# Mutating an antibody Fv against ThiS

The target is the thiamine biosynthesis protein ThiS from Verrucomicrobiota.

Target sequence: MAAKVIVFMNGKARQVNSDRTVMEIVGEMKLEPSSVLVERNGEALLRQEWGEKKVEHGDRLEFVKVVAGG

Starting Fv: VH: QVQLVESGGGLIQPGGSLRLSCAVSGFTVSANAMTWVRQAPGKGLEWVSVIQEDGDTDYADSVVGRFTISRDNSKNTLYLQMNSLRAEDTAVYYCASLVEFDSGNSYFVYWGQGTLVTVSS VL: DIQMTQSPSTLSASVGDRVTITCRASQSISKVLAWYQQKPGKAPKLLIYDASSLQSGVPSRFSGSGSGTEFTLTISSLQPDDFATYYCQQRYGSSPFTFGQGTKVDIK

Predicted complex (target, then binder):
Amino acid sequence: MAAKVIVFMNGKARQVNSDRTVMEIVGEMKLEPSSVLVERNGEALLRQEWGEKKVEHGDRLEFVKVVAGG
Amino acid sequence: QVQLVESGGGLIQPGGSLRLSCAVSGFTVSANAMTWVRQAPGKGLEWVSVIQEDGDTDYADSVVGRFTISRDNSKNTLYLQMNSLRAEDTAVYYCASLVEFDSGNSYFVYWGQGTLVTVSS
Amino acid sequence: DIQMTQSPSTLSASVGDRVTITCRASQSISKVLAWYQQKPGKAPKLLIYDASSLQSGVPSRFSGSGSGTEFTLTISSLQPDDFATYYCQQRYGSSPFTFGQGTKVDIK
């Protein structure tokens, strides 16, 4: 069984399984993957990494929508 | 590291006013539901007030009209303004944060260590 | 308002004992119930959420059960660290967030 961890999603605390990937979180937040940028703990996370990167306790995930021209 | 630190407690006479502060580090106050919970000496826990992420507030019947919960997002700080204090308001006051779980339910996970308010003549 | 009634109010137990604490809600709260542990001078600590789910870092000797109006916290083999006061708390709907009156577990 995966451990439970607390992560911060745009500052909101949430308890989730540690086997959860960034791609799965994007889907749960109902965000369009092609229209969103992700920072993890202050560092940009490349879109190709989202399917592999599993959350860790205390992770700070910032989700920013990409506007036209960006 | 999440930390909640209450301050502002002390001895006050009935009818007086006091403002409690809860300084928060490690998460964003405005992004989370924040609460005050109190405990009279030798007694159980009593919920006092909540401020939701969207700014909606609610209060226990015992304090409504006398207490006001608020926050200052620039200081990442929660407040409880307590007016018209009564002897029965004597308690340790905890600030606490709700955390949302996968079920959609939220529970009190982060707590401060509390600040004592004593209302006595 | 939903009233929460715990029993017993106080119990004395020895290390190794199986301890059972019950909580009754005045109306159905489904499984939206938490158990907290509190030691003197400390803030409460979440043990069980959603009636039966164990919070991370809580020893497996703690378990919760129940749904609707009747809920149980069990400590399968009491340890010295477990002497404390335990509170159930409902979170059904919005406020108020009603706590039970507490159960103090004392050393025999």

The site spans strand residues from Lys4 to Phe8 and from Lys12 to Asn17, along with loop residues such as Gly11, Arg20 and Arg60. It offers several positive charges, exposed backbone, and the hydrophobic side chains of Ile6 and Phe8. Binder residues carry H: or L: for the heavy or light chain, numbered sequentially along each, and target residues have no prefix.

All structures and binding outcomes here are computed, and none has been measured. Each step mutates the current lead, initially the starting Fv, and is judged against it.

## The heavy-chain loops

Step 1 combines H:N32K in CDR-H1 with H:E100W in CDR-H3. Owing to this pair, the complex is predicted to weaken sharply. H:Asn32 hydrogen-bonds to the backbone of Gly11 and Ala13, and H:Glu100 forms a salt bridge with Lys12. The variant has no reliable pose, so its contacts are unknown. Removing an acid and adding a positive charge beside Lys12 is a plausible cause, though the mutations cannot be judged separately.

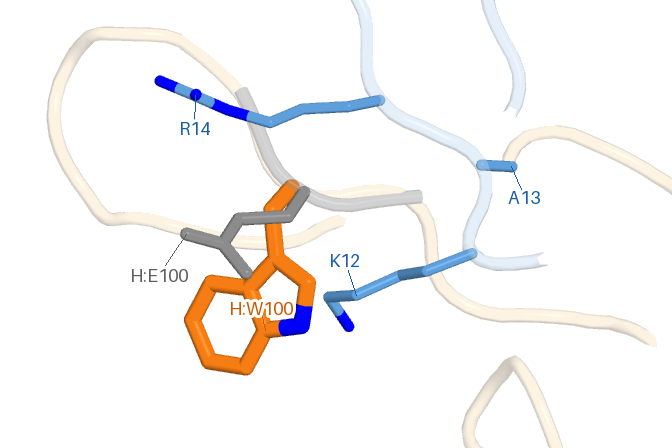
H:E100W, laid onto the earlier pose near Lys12, Ala13 and Arg14, with the old side chain gray, the new one orange and target residues blue. These views use one predicted model apiece and draw its polar contacts as dashes; some don't hold up in repeat predictions, and the text doesn't count them.

Step 2 is H:G26N in CDR-H1. It seems that this mutation favors predicted binding, and it is carried forward. Glycine and asparagine both make a backbone hydrogen bond to Arg60, while neighboring H:Phe27 gains contact with Ala13. The benefit may be indirect, through the shape of the loop.

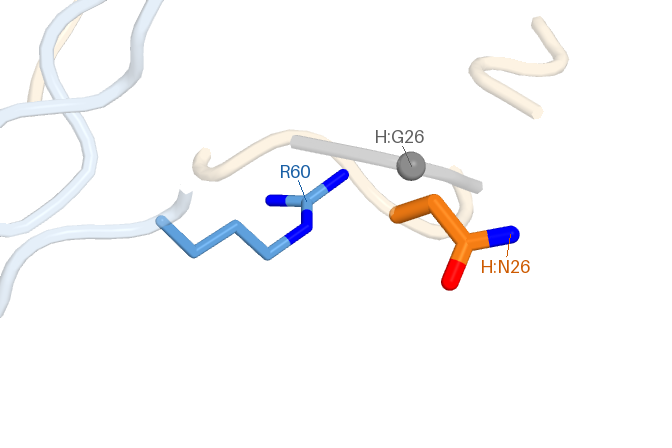
H:G26N beside Arg60.

## The light chain and CDR-H3 around Gln15

Step 3 pairs the framework mutation L:Y49F with L:Q55L in CDR-L2. The predicted effect is stronger binding, and both join the current lead. L:Phe49 packs against Lys4 and Gln15, which the tyrosine only grazes. L:Leu55 gives up the glutamine's hydrogen bond to Gln15 for contact with Ile6, a natural partner for leucine. L:Ser56 also gains a backbone hydrogen bond with Lys4, although H:Glu100 loses some contact with Lys12 and Ala13. Together, the less polar side chains appear to seat the light chain more closely.

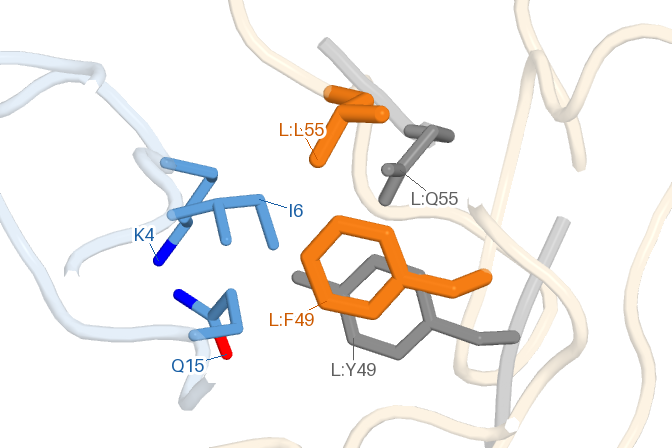
L:Y49F and L:Q55L with Lys4, Ile6 and Gln15.

Step 4 makes H:D102T and L:S56G. This variant is predicted to engage the target far less strongly than the current lead. H:Asp102 forms salt bridges with Arg14 and Arg20, and the neutral threonine loses both while still hydrogen-bonding to Gln15. L:Gly56 keeps the backbone bond with Lys4 but loses contact with Val5, and L:Leu55 leaves Ile6. The missing charge is a likely cause, though either mutation may contribute.

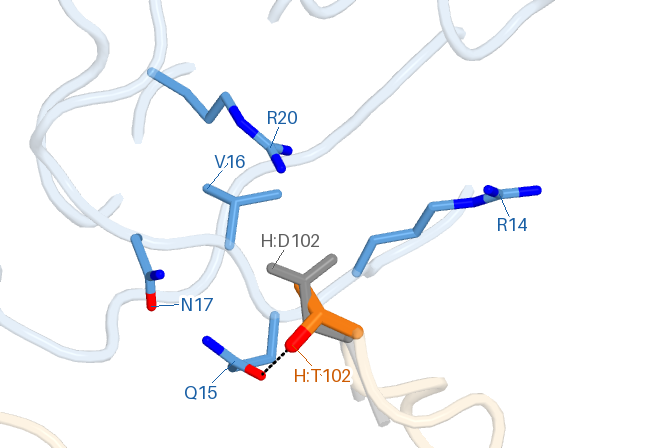
H:D102T among Arg14, Gln15, Val16, Asn17 and Arg20.

Step 5 is H:F101H. With the current lead as the baseline, it greatly lowers predicted affinity. Histidine still packs against Gln15 and adds a hydrogen bond to Lys4, but adjacent H:Asp102 loses its backbone hydrogen bonds to Gln15. The phenyl ring may help hold CDR-H3 against this strand.

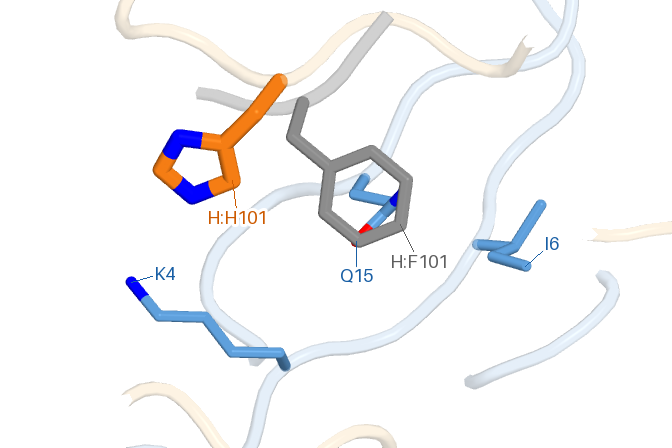
H:F101H near Lys4, Ile6 and Gln15.

## Around Lys12 and Lys4

Step 6 combines the reversion H:N26G with H:A31D. Owing to these mutations, the modelled complex weakens. The backbone bond to Arg60 persists. H:Ala31 packs against Gly11 and Lys12, whereas aspartate loses Gly11 and gains a backbone hydrogen bond to Lys12, without a salt bridge. Undoing step 2 could account for the decline, so the aspartate's own effect is uncertain.

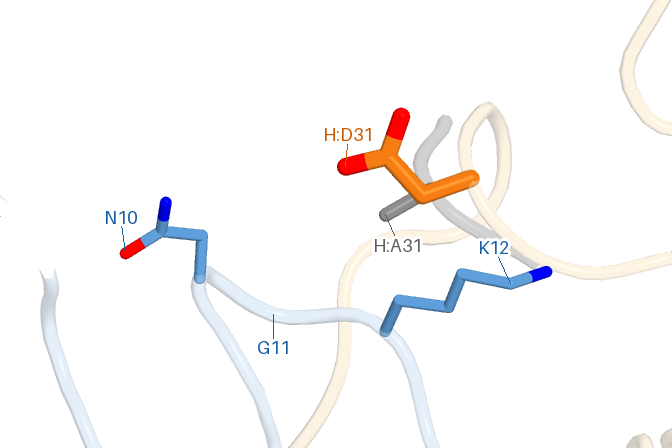
H:A31D beside Asn10, Gly11 and Lys12.

Step 7 makes H:N32H and L:L54D. The pair seems inconsequential for predicted binding and is not kept. Histidine preserves the contact with Lys12 and the hydrogen bond to Ala13, but not the one to Gly11. H:Thr28 picks up a backbone bond with Gly11, perhaps compensating, while H:Glu53 loses its salt bridge with Lys12. Either residue at L:54 only brushes Lys4.

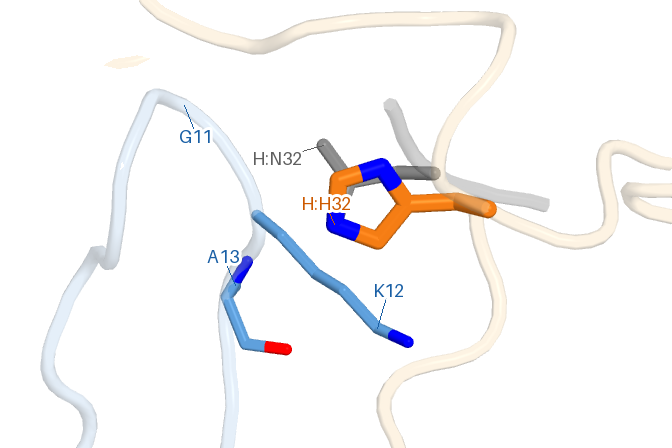
H:N32H with Gly11, Lys12 and Ala13.

Step 8 pairs H:E53D in CDR-H2 with the reversion L:F49Y. The expected effect is much weaker binding. The shorter acid retains the salt bridge with Lys12, although H:Ala31 loses contact with that lysine. The restored tyrosine sits loosely by Lys4 and Gln15, L:Leu55 loses Ile6, and L:Ser56 loses its bond with Lys4. This reverses much of step 3, suggesting that the hydroxyl obstructs close packing, but H:E53D may share the cost.

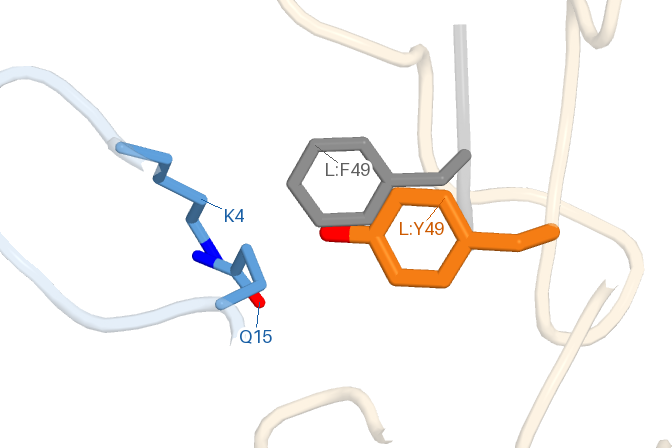
L:F49Y beside Lys4 and Gln15.

## CDR-H3 and its CDR-H1 neighbors

Step 9 combines H:F101Y and H:D102T. The variant is expected to engage the target far less strongly than the current lead. Tyrosine keeps the packing against Gln15, but threonine again forfeits both arginine salt bridges, and new contacts from H:Val99 and H:Val109 to Ile6 do not make up the loss. The parallel with step 4 points toward the missing aspartate, leaving the tyrosine's effect unresolved.

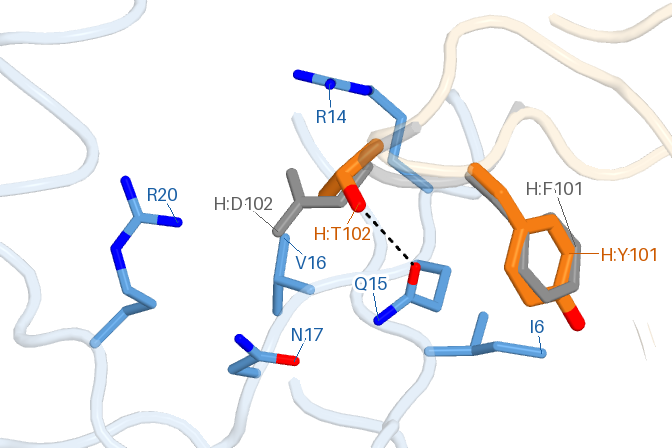
H:F101Y and H:D102T with Ile6, Arg14, Gln15, Val16, Asn17 and Arg20.

Step 10 makes H:F27Y and H:V99A. Relative to the current lead, they lower predicted affinity. H:Tyr27 packs against Ala13 as well as Phe8. H:Val99 touches Ala13 and Arg14, but the smaller alanine reaches only Ala13, so the interface may be underfilled there.

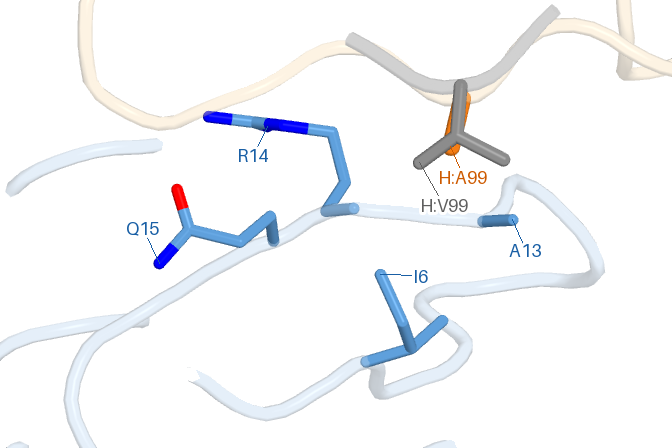
H:V99A near Ile6, Ala13, Arg14 and Gln15.

Step 11 is H:F101L. Owing to this mutation, the computed complex weakens markedly. Leucine still contacts Gln15, but H:Val99 leaves Arg14, and H:Asp102 loses a backbone bond with Gln15 and trades its Arg20 salt bridge for one with Lys4. Both histidine and leucine therefore disturb the next residue. Neither a polar ring nor an aliphatic side chain appears to brace the loop as phenylalanine does.

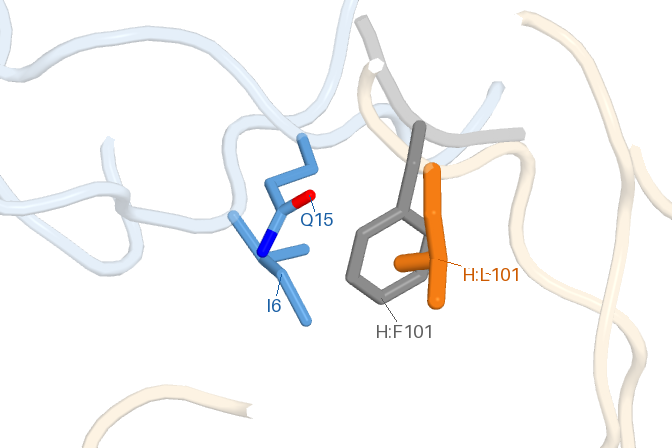
H:F101L beside Ile6 and Gln15.

Step 12 is H:V99I. It seems to make little difference to predicted binding, and valine stays. Isoleucine packs against the same Ala13 and Arg14, and H:Asp102 gains contact with Val16. The extra carbon apparently fits without adding much.

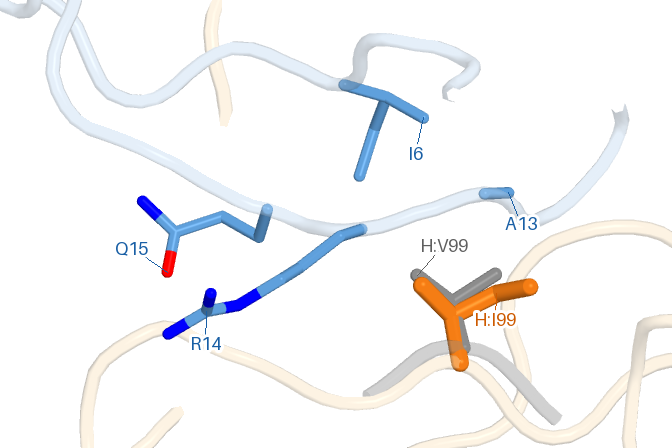
H:V99I with Ile6, Ala13, Arg14 and Gln15.

Step 13 combines H:A31G with H:V99I. The predicted effect is weaker binding. Isoleucine keeps its contacts and is neutral alone, which implicates the glycine. H:Gly31 makes a backbone hydrogen bond to Lys12 but loses the alanine's packing against Gly11 and Lys12. That methyl group may be worth more than the hydrogen bonds gained here and elsewhere.

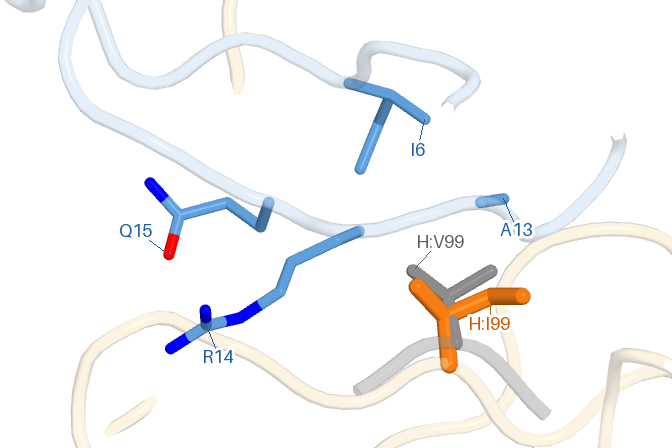
H:V99I in the double mutant, near Ile6, Ala13, Arg14 and Gln15.

## CDR-L2 and the Phe8 patch

Step 14 is L:L54D alone. The variant is predicted to engage the target about as strongly as the current lead and is not kept. Like leucine, aspartate hardly reaches Lys4, and no salt bridge forms. L:Ser53 gains contact with Lys4 while L:Ser56 loses Val5. An acid seems to offer little at this peripheral position.

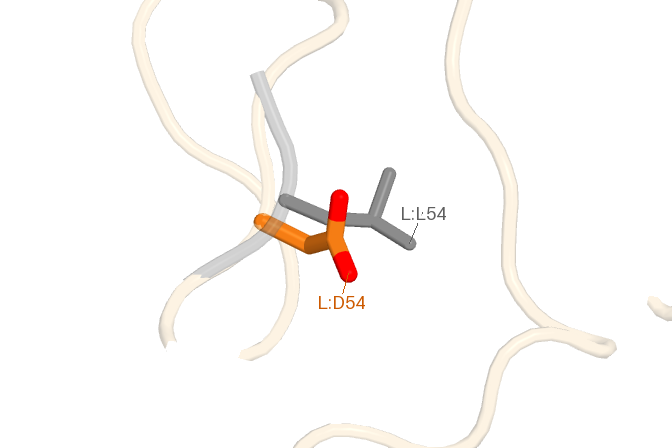
L:L54D, with no target residue close enough to be drawn.

Step 15 pairs H:F27Y with L:L54Y. Against the current lead, they raise predicted affinity, and both are carried forward. H:Tyr27 packs against Phe8 and Ala13. L:Tyr54 remains marginal to Lys4, but its neighbors L:Ser53 and L:Leu55 now pack against that lysine, while L:Ser56 loses Val5. Neither mutation is tested alone, so the gain belongs to the pair. This result also makes H:V99A the likelier liability in step 10.

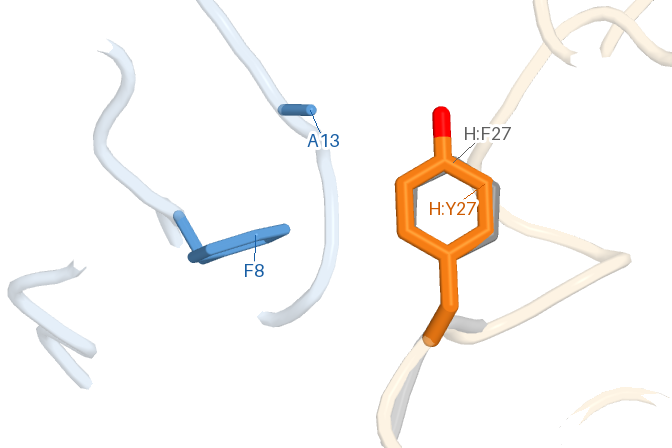
H:F27Y against Phe8 and Ala13.

Step 16 is H:Y27K. Owing to this mutation, the complex is predicted to weaken greatly. Lysine still touches Phe8 but loses Ala13, and the contacts of H:Ala31 with Gly11, H:Glu100 with Arg14 and L:Phe49 with Gln15 also disappear. A flexible, charged side chain is probably a poor substitute for a ring on this hydrophobic patch.

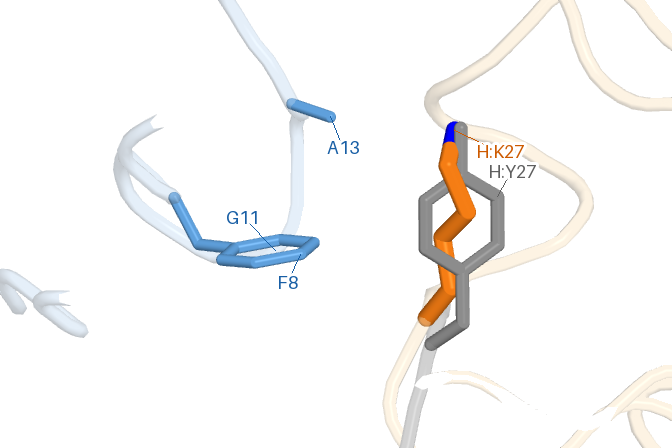
H:Y27K near Phe8, Gly11 and Ala13.

Step 17 is L:S53Q. It seems inconsequential for predicted binding, and serine stays. Serine packs against Lys4, whereas glutamine only skims it, suggesting that this contact contributes little.

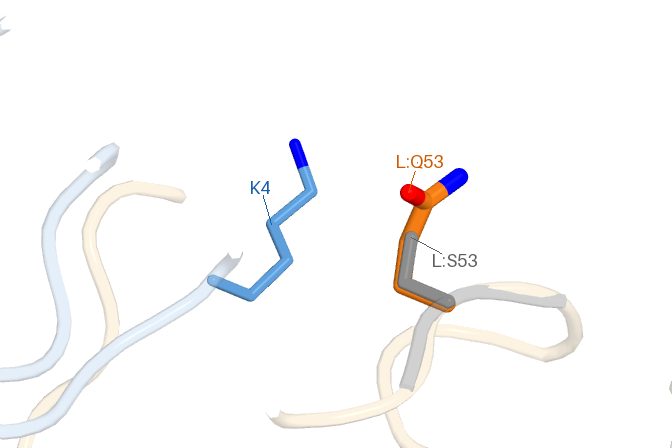
L:S53Q beside Lys4.

## The resulting interface

The best design is the lead from step 15, carrying H:G26N, H:F27Y, L:Y49F, L:L54Y and L:Q55L. It is predicted to bind far more strongly than the starting Fv, with a confidently modelled interface.

Final Fv: VH: QVQLVESGGGLIQPGGSLRLSCAVSNYTVSANAMTWVRQAPGKGLEWVSVIQEDGDTDYADSVVGRFTISRDNSKNTLYLQMNSLRAEDTAVYYCASLVEFDSGNSYFVYWGQGTLVTVSS VL: DIQMTQSPSTLSASVGDRVTITCRASQSISKVLAWYQQKPGKAPKLLIFDASSYLSGVPSRFSGSGSGTEFTLTISSLQPDDFATYYCQQRYGSSPFTFGQGTKVDIK

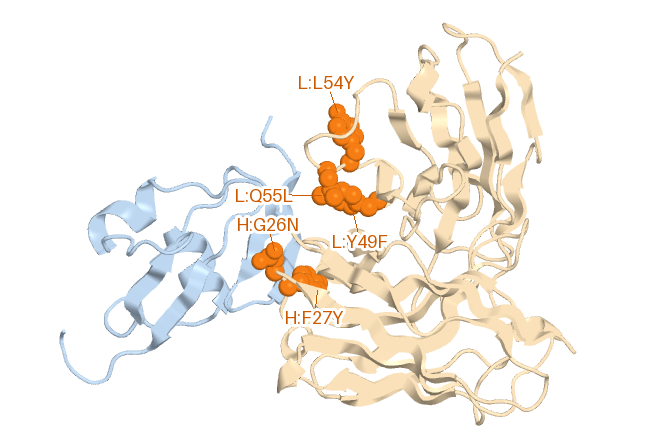
The final complex, with the target pale blue, the binder pale orange and side chains that differ from the start as orange spheres.

The predictions favor a binder that meets this target's positive charges with well-placed acids: H:Asp102 for Arg14 and Arg20, and H:Glu100 and H:Glu53 for Lys12, although none of these is tested in isolation. They favor phenylalanine at H:101 against Gln15, an aromatic ring at H:27 against Phe8, and asparagine over glycine at H:26. H:Ala31 and a branched hydrophobic residue at H:99 supply close packing, while H:32 suits a hydrogen-bond donor facing the target backbone. On the light chain, L:Phe49 and L:Leu55 together cover Lys4, Ile6 and Gln15, and L:53 and L:54 appear more tolerant.

The predictions argue against lysine at H:27, histidine or leucine at H:101, removing the acids of CDR-H3, and shrinking H:31 or H:99. An added hydrogen bond does not appear to repay the loss of packing or of the backbone pairing with Gln15.